The target is a Sel1 repeat family protein from Acinetobacter.

Target sequence: MDKQRVFFCGNYLIEKREKSQIKKNAKAGDVKSMLDLARYYYANKKIKKTIKYADLAALRQGSYTQYEVGIFYFQLEIHYKAVFWLTIAAKNGDLDAIEDIKSIYNINLNFSNNFKDAA

Starting binder: MFKFDLKDEEKDILKFLDDLYDLVGPDDKEWKEEIKKLKKSVEEVFKEVDKKGISPIEAIVKIIKAFLKL

This is the structural model for those sequences.
């Protein structure tokens, strides 16, 4: 698979005073804040916290976030997590996830009836 | 080439599901129930691996099908 990388690239900086508010927003269910924390902790080599906030975000958000988290785990070679989140994203209609499951795992899962999600 | 060694992966997959269960809040009972069902399905796939010696690719397909039931 040679698709462009879509997530968890580059450096993320969070000012110390902003971090407290971002954590509060994440605790209240704000998925953007969860992803910002995951990116921040990844840039600071805190992998356990990266995984925590990545999984939390994918639990709370739709197929786009689930796809990004799945690709993250694929790039880290944590394949059981990558397979999990890519499969959920594909079930929820993410077309990139469907294509990636086909190309990476050579499996066609036939999700066509479930791809008409409300926009 | 993707490699998926299921002999050691059962423990990691089940721990992953336990960690997700704990990460889900107490008010997210739909997720908690689905994770519990998924754990049982994964355990059944690994029993089949142990008893029948199914291929790694076949086991991966069965696990993906179990994930799809979420």
């Amino acid at each position: 698979m040679d698709k462009q990388r879509v997530f968890f690239c580059g450096n993320y900086l969070i000012e110390k005073r902003e971090k407290s508010q971002i954590k509060k927003n994440a605790k209240a269910g704000d998925v953007k804040s969860m992803l910002d924390l995951a990116r921040y902790y990844y840039a600071n080599k805190k992998i356990k916290k990266t995984i925590k906030y990545a999984d939390l975000a994918a639990l709370r958000q739709g197929s786009y976030t689930q796809y990004e988290v799945g690709i993250f785990y694929f790039q880290l070679e944590i394949h059981y997590k990558a397979v999990f989140w890519l499969t959920i994203a594909a079930k929820n209609g993410d077309l990139d996830a469907i294509e990636d499951i086909k190309s990476i795992y050579n499996i066609n899962l036939n999700f066509s009836n479930n791809f008409k999600d409300a926009a | 080439m993707f490699k998926f060694d299921l002999k050691d992966e059962e423990k990691d997959i089940l721990k992953f599901l336990d960690d997700l269960y704990d990460l889900v809040g107490p008010d997210d009972k739909e997720w908690k129930e689905e994770i519990k069902k998924l754990k049982k399905s994964v355990e059944e796939v690994f029993k089949e691996v142990d008893k029948k010696g199914i291929s790694p690719i076949e086991a991966i397909v069965k696990i993906i099908k179990a994930f799809l039931k979420l």

Nothing here is measured in an assay: all structures and effects on binding are computed predictions.

## Round 1: I57K

Is the binder's I57K variant worth synthesizing for tighter binding?

Prediction: Yes, likely worth it. I57, in helix 3, makes no steady target contact, whereas lysine just reaches target N106. A long polar side chain may suit this loop better. Binder L38 loses contact with target F84, but I57K enters the running best.

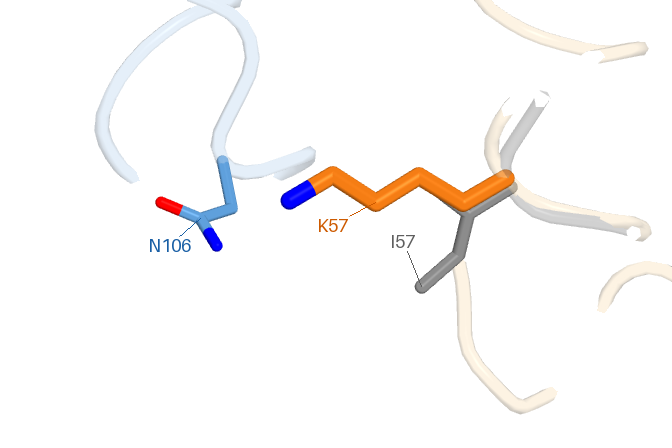
I57K near target N106, with the old side chain gray, the new one orange and target residues blue. Each close-up shows one of several predicted models, with close polar atoms joined by dashes; a bond that most other predictions lack is treated as absent in the text.

## Round 2: L20W

Would L20W make a stronger or a weaker candidate?

Prediction: Far weaker, it seems. L20, in helix 1, nestles against target D55, L59, F84 and W85. The variant cannot be placed reliably, so its contacts are unknown, but tryptophan is probably too bulky for this largely hydrophobic site. Leucine stays.

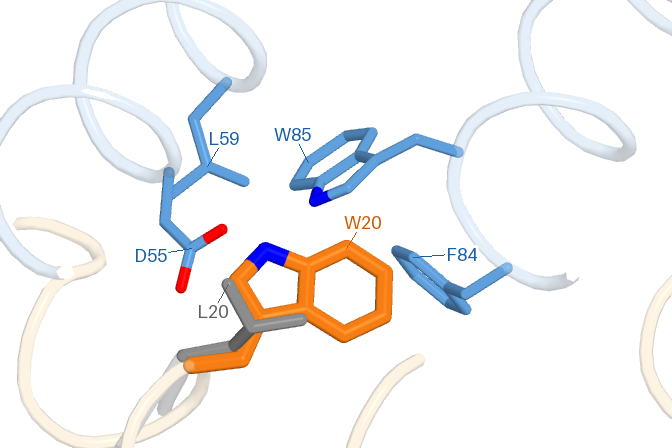
L20W laid onto the earlier design's pose, with target D55, L59, F84 and W85.

## Round 3: M1R

Does M1R help the binder stick to the target?

Prediction: No, binding stays roughly where it was. The terminal M1 only grazes target I104, and arginine finds no lasting partner, so little seems to be at stake. M1 stays.

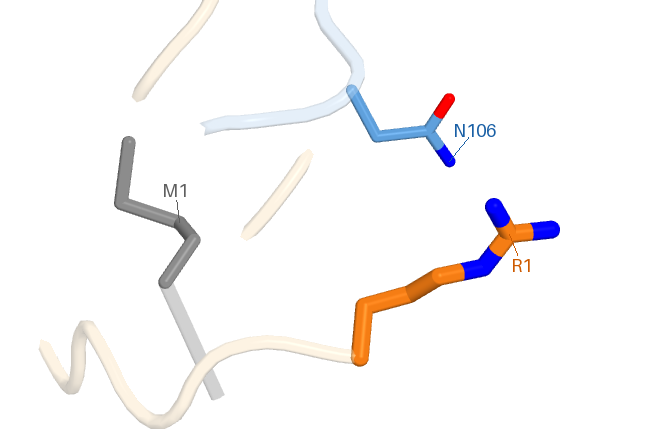
M1R near target N106, with the old binder laid onto the new pose.

## Round 4: V61I

Were the binder to carry V61I, how would it fare?

Prediction: Likely on par with the running best. This helix 3 position trades a light touch on target I107 for one on L109, while binder I64 picks up target T87. The extra carbon brings no clear benefit, and valine stays.

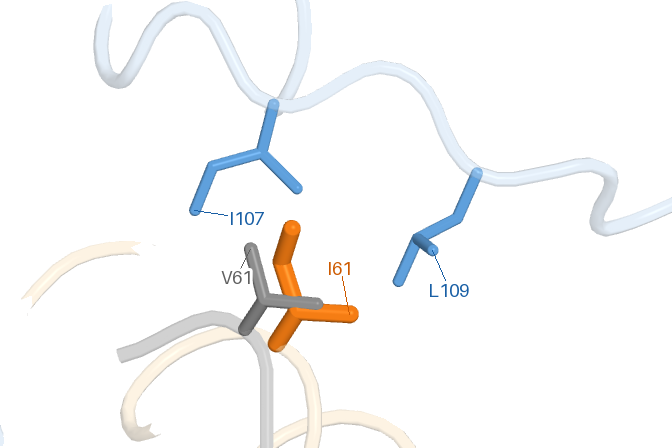
V61I with target I107 and L109.

## Round 5: D12N

Does D12N improve binding?

Prediction: Yes, binding goes up. Both side chains rest against target Y80 from helix 1, and a neutral amide may suit that ring better than a negative charge. Elsewhere, binder K57 gains a hydrogen bond to the backbone of target N106, which may also help, while binder F4 leaves target Y80. D12N is carried forward.

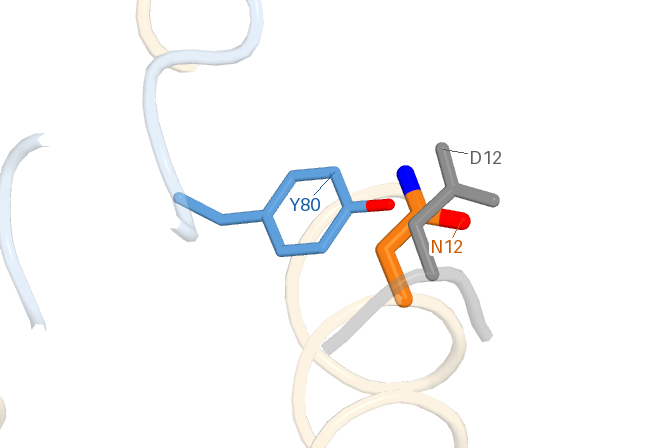
D12N beside target Y80.

## Round 6: F16V

If tighter binding is the goal, is F16V worth making?

Prediction: No, it probably binds far worse. F16, in helix 1, lies against target Y80, K81, F84 and W85. With valine, no reliable bound arrangement emerges. A short, branched side chain presumably cannot fill this aromatic cluster as the ring does. F16 stays.

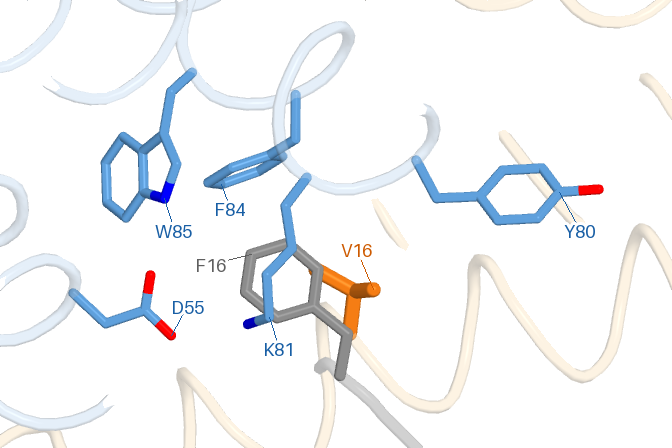
F16V with target D55, Y80, K81, F84 and W85.

## Round 7: L20W and G25K

Would L20W with G25K give a stronger or a weaker binder?

Prediction: Much weaker, it seems. W20 keeps leucine's contacts with target L59, F84 and W85 but loses D55. Loop position 25 has no steady partner before or after. Binder D28 loses its salt bridge to target R60, and binder W31 its packing against target L59. Since L20W alone also fares badly, tryptophan is the likely cause. Neither mutation is kept.

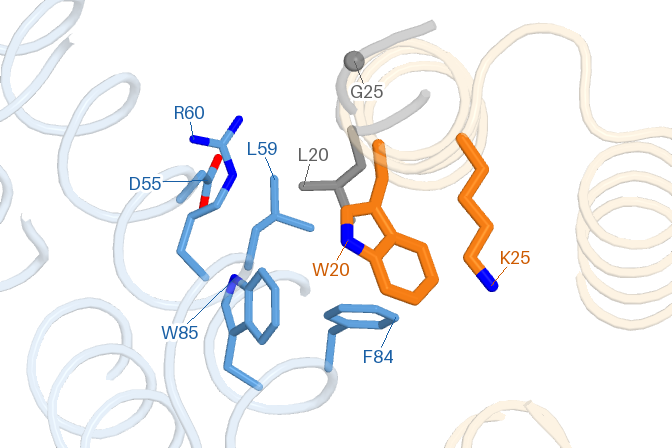
L20W and G25K with target D55, L59, R60, F84 and W85.

## Round 8: L23M

Does L23M make the binder hold on better?

Prediction: No, binding is roughly unchanged. L23, in helix 1, skims target K52, D55, L56, L59 and R60. Methionine settles more closely on D55 and L56, but binder L20 loses target D55 and L59, perhaps cancelling the gain. L23 stays.

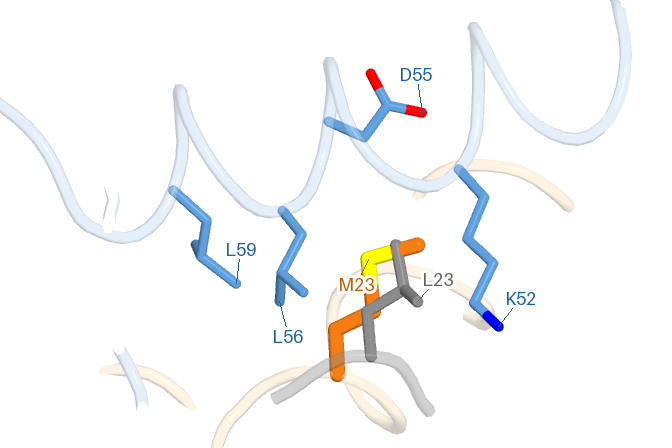
L23M with target K52, D55, L56 and L59.

## Round 9: F2K and I64M

How would a binder carrying F2K and I64M compare with the running best?

Prediction: Likely better. In helix 3, M64 keeps isoleucine's contacts with target V83 and L109 and adds I101 and I107, a hydrophobic patch that may suit its longer, flexible chain. In the N-terminal loop, F2K gives up target H79 and Y105, but binder F4 now meets target I104 and Y105, and binder L6 meets H79. Neither mutation is tried alone, so the credit cannot be divided. Both are carried forward.

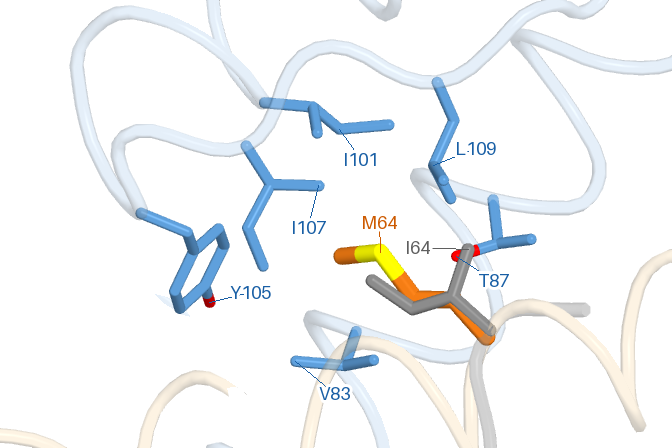
I64M with target V83, T87, I101, Y105, I107 and L109.

## Round 10: K69E

Does K69E bind the target better?

Prediction: No, about the same. Either side chain at this helix 3 position only brushes target K91, so the charge reversal yields no salt bridge. Binder E9 also loses contact with target Y80. K69 stays.

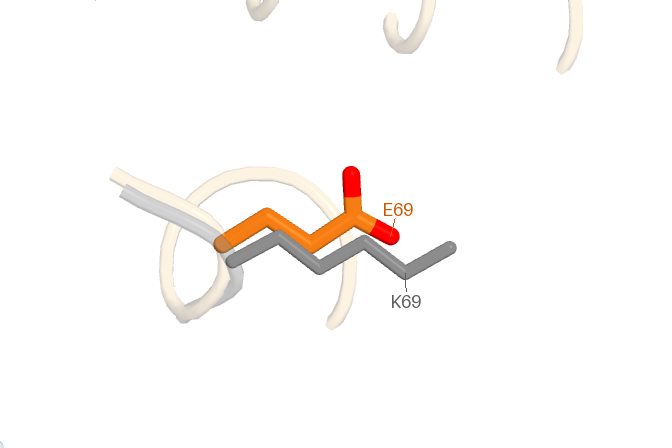
K69E, with no target residue close enough to draw.

## Round 11: E9Y

Is E9Y worth synthesizing for a tighter hold?

Prediction: No, it probably binds worse. Tyrosine, like glutamate, leans on target Y80 from the N-terminal loop. Binder K65 gains target L109, but binder F4 loses target I104 and Y105, and binder L6 loses H79. The new ring may unsettle the loop. E9 stays.

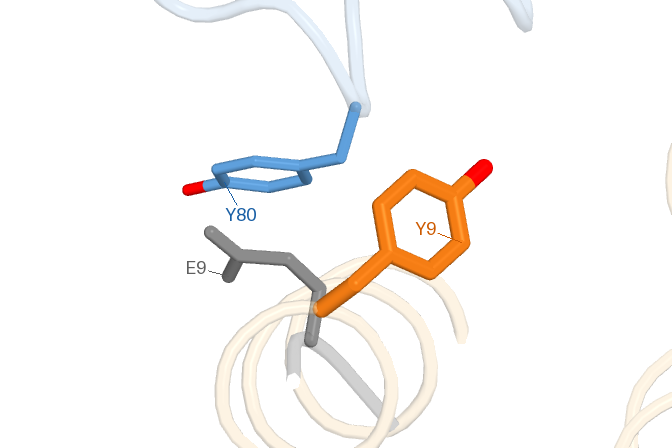
E9Y beside target Y80.

## Round 12: E9Y and D27E

Would pairing E9Y with D27E make a stronger or a weaker candidate?

Prediction: Weaker than the running best, it seems. Loop position 27 has no steady target contact with either acid. Y9 again meets target Y80, with the same gain and losses elsewhere as E9Y alone, suggesting that D27E contributes little. Both are dropped.

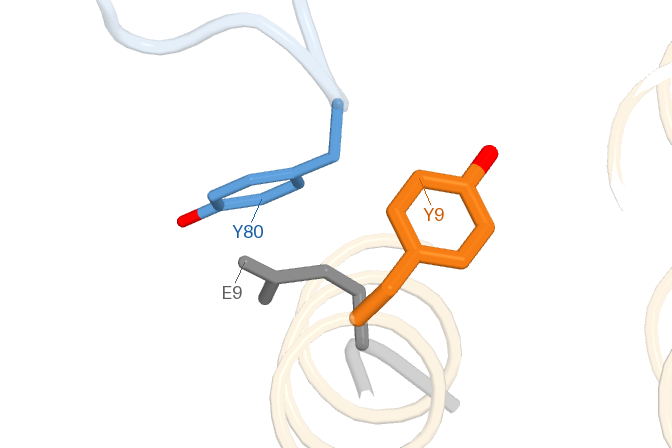
E9Y in the paired variant, beside target Y80.

## Round 13: E9I and K69E

Do E9I and K69E together make the binder stick better?

Prediction: No, they make binding far worse. I9 loses glutamate's contact with target Y80, while position 69 still only grazes target K91. Binder L68 gains target L109, but binder F4 loses target I104, and binder L6 loses H79 and Y80. K69E alone appears neutral, which points to E9I disturbing the loop. Neither is kept.

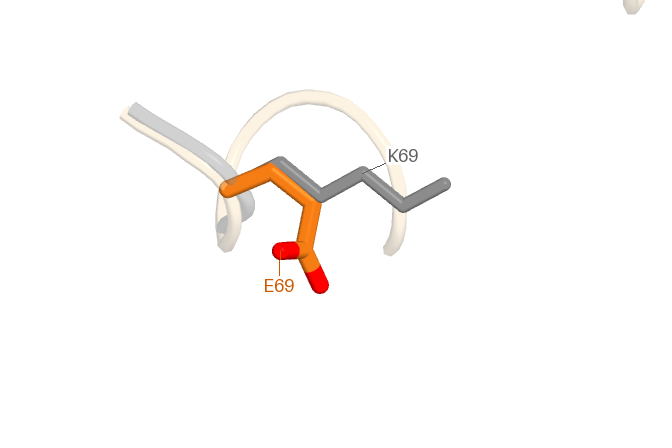
K69E in the paired variant, with no target residue near enough to draw.

## Round 14: I13T

Were the binder to carry I13T, how would it compare?

Prediction: Likely far worse than the running best. I13, in helix 1, presses against target Y80, which the smaller, more polar threonine hardly reaches. Binder F4 loses target I104 and Y105 and binder L6 loses H79, although binder K65 gains target L109. Hydrophobic cover for Y80 seems important, and I13 stays.

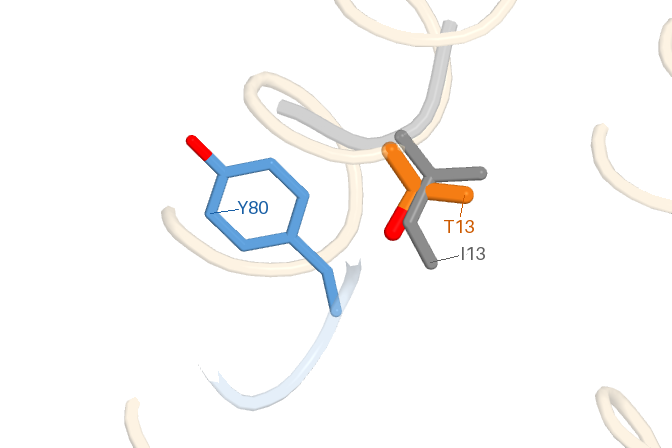
I13T beside target Y80.

## Round 15: E10K

Does E10K tighten binding?

Prediction: No, it binds worse. Neither side chain at this helix 1 position steadily touches the target, so direct contacts do not explain the result. The effect may be indirect, as binder F4, L6 and K57 lose their packing against target I104, H79 and I107, respectively. E10 stays.

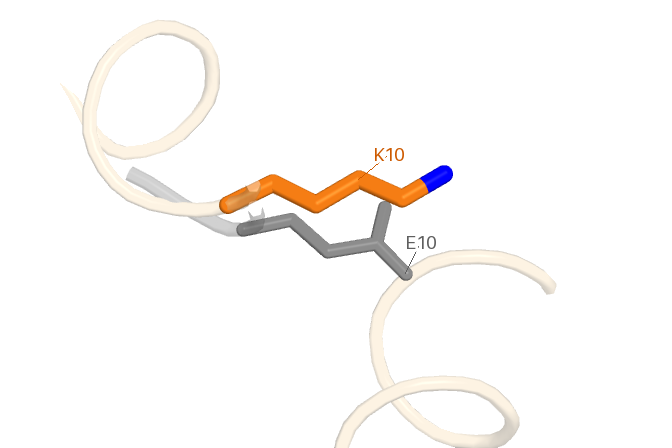
E10K, with no target residue close enough to draw.

## Round 16: F4E

Is F4E worth making for tighter binding?

Prediction: No, it probably binds far worse. From the N-terminal loop, F4 tucks against target F74, I104 and Y105. Glutamate holds none of these, and binder L6 also loses target H79, Y80 and V83. A charge on this hydrophobic patch plausibly releases the loop. F4 stays.

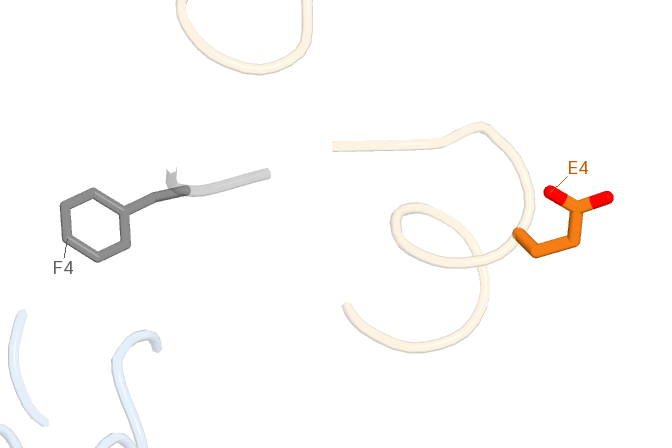
F4E, with the old binder laid onto the new pose and no target residue close enough to draw.

## The overall best

The best design comes from round 9 and carries F2K, D12N, I57K and I64M. It is predicted to bind far better than the starting binder, with a confidently modelled interface.

Final binder: MKKFDLKDEEKNILKFLDDLYDLVGPDDKEWKEEIKKLKKSVEEVFKEVDKKGISPKEAIVKIMKAFLKL

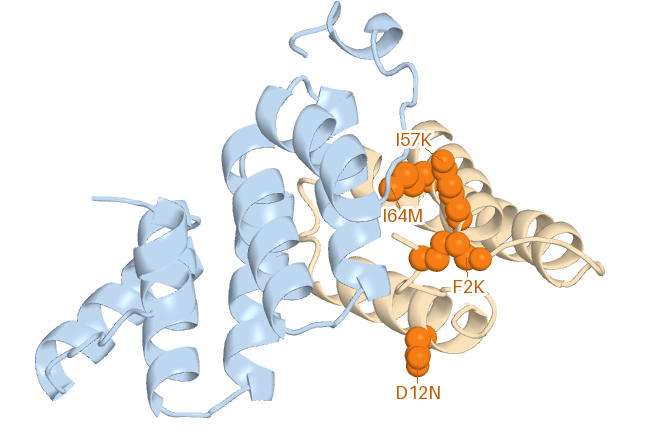
The final complex, with the target pale blue, the binder pale orange and the side chains that differ from the start as orange spheres.

## What this target wants

The predictions favor well-fitted hydrophobic side chains along binder helix 1: isoleucine at 13 against target Y80, phenylalanine at 16 among target Y80, F84 and W85, and leucine at 20 beside target L59, F84 and W85. At binder position 12, neutral asparagine is preferred to aspartate. They also favor an N-terminal loop held in place, with binder F4 on target F74, I104 and Y105, binder L6 on target H79, Y80 and V83, and glutamates retained at 9 and 10.

In helix 3, the favored design has lysine at 57 reaching the backbone of target N106 and methionine at 64 on the hydrophobic patch around target I101, though that methionine's gain is seen only together with F2K. Binder F67, L68 and L70 cover the target helix from V83 to K91, while binder D28 and W31 hold target R60 and L59. These five positions are never mutated, so their preferences are untested.

The predictions argue against tryptophan at binder position 20, smaller side chains at 13 or 16, an acid at 4, tyrosine or isoleucine at 9, and lysine at 10. The mutations tried at the lightly touching positions 1, 23, 61 and 69 leave predicted binding about the same.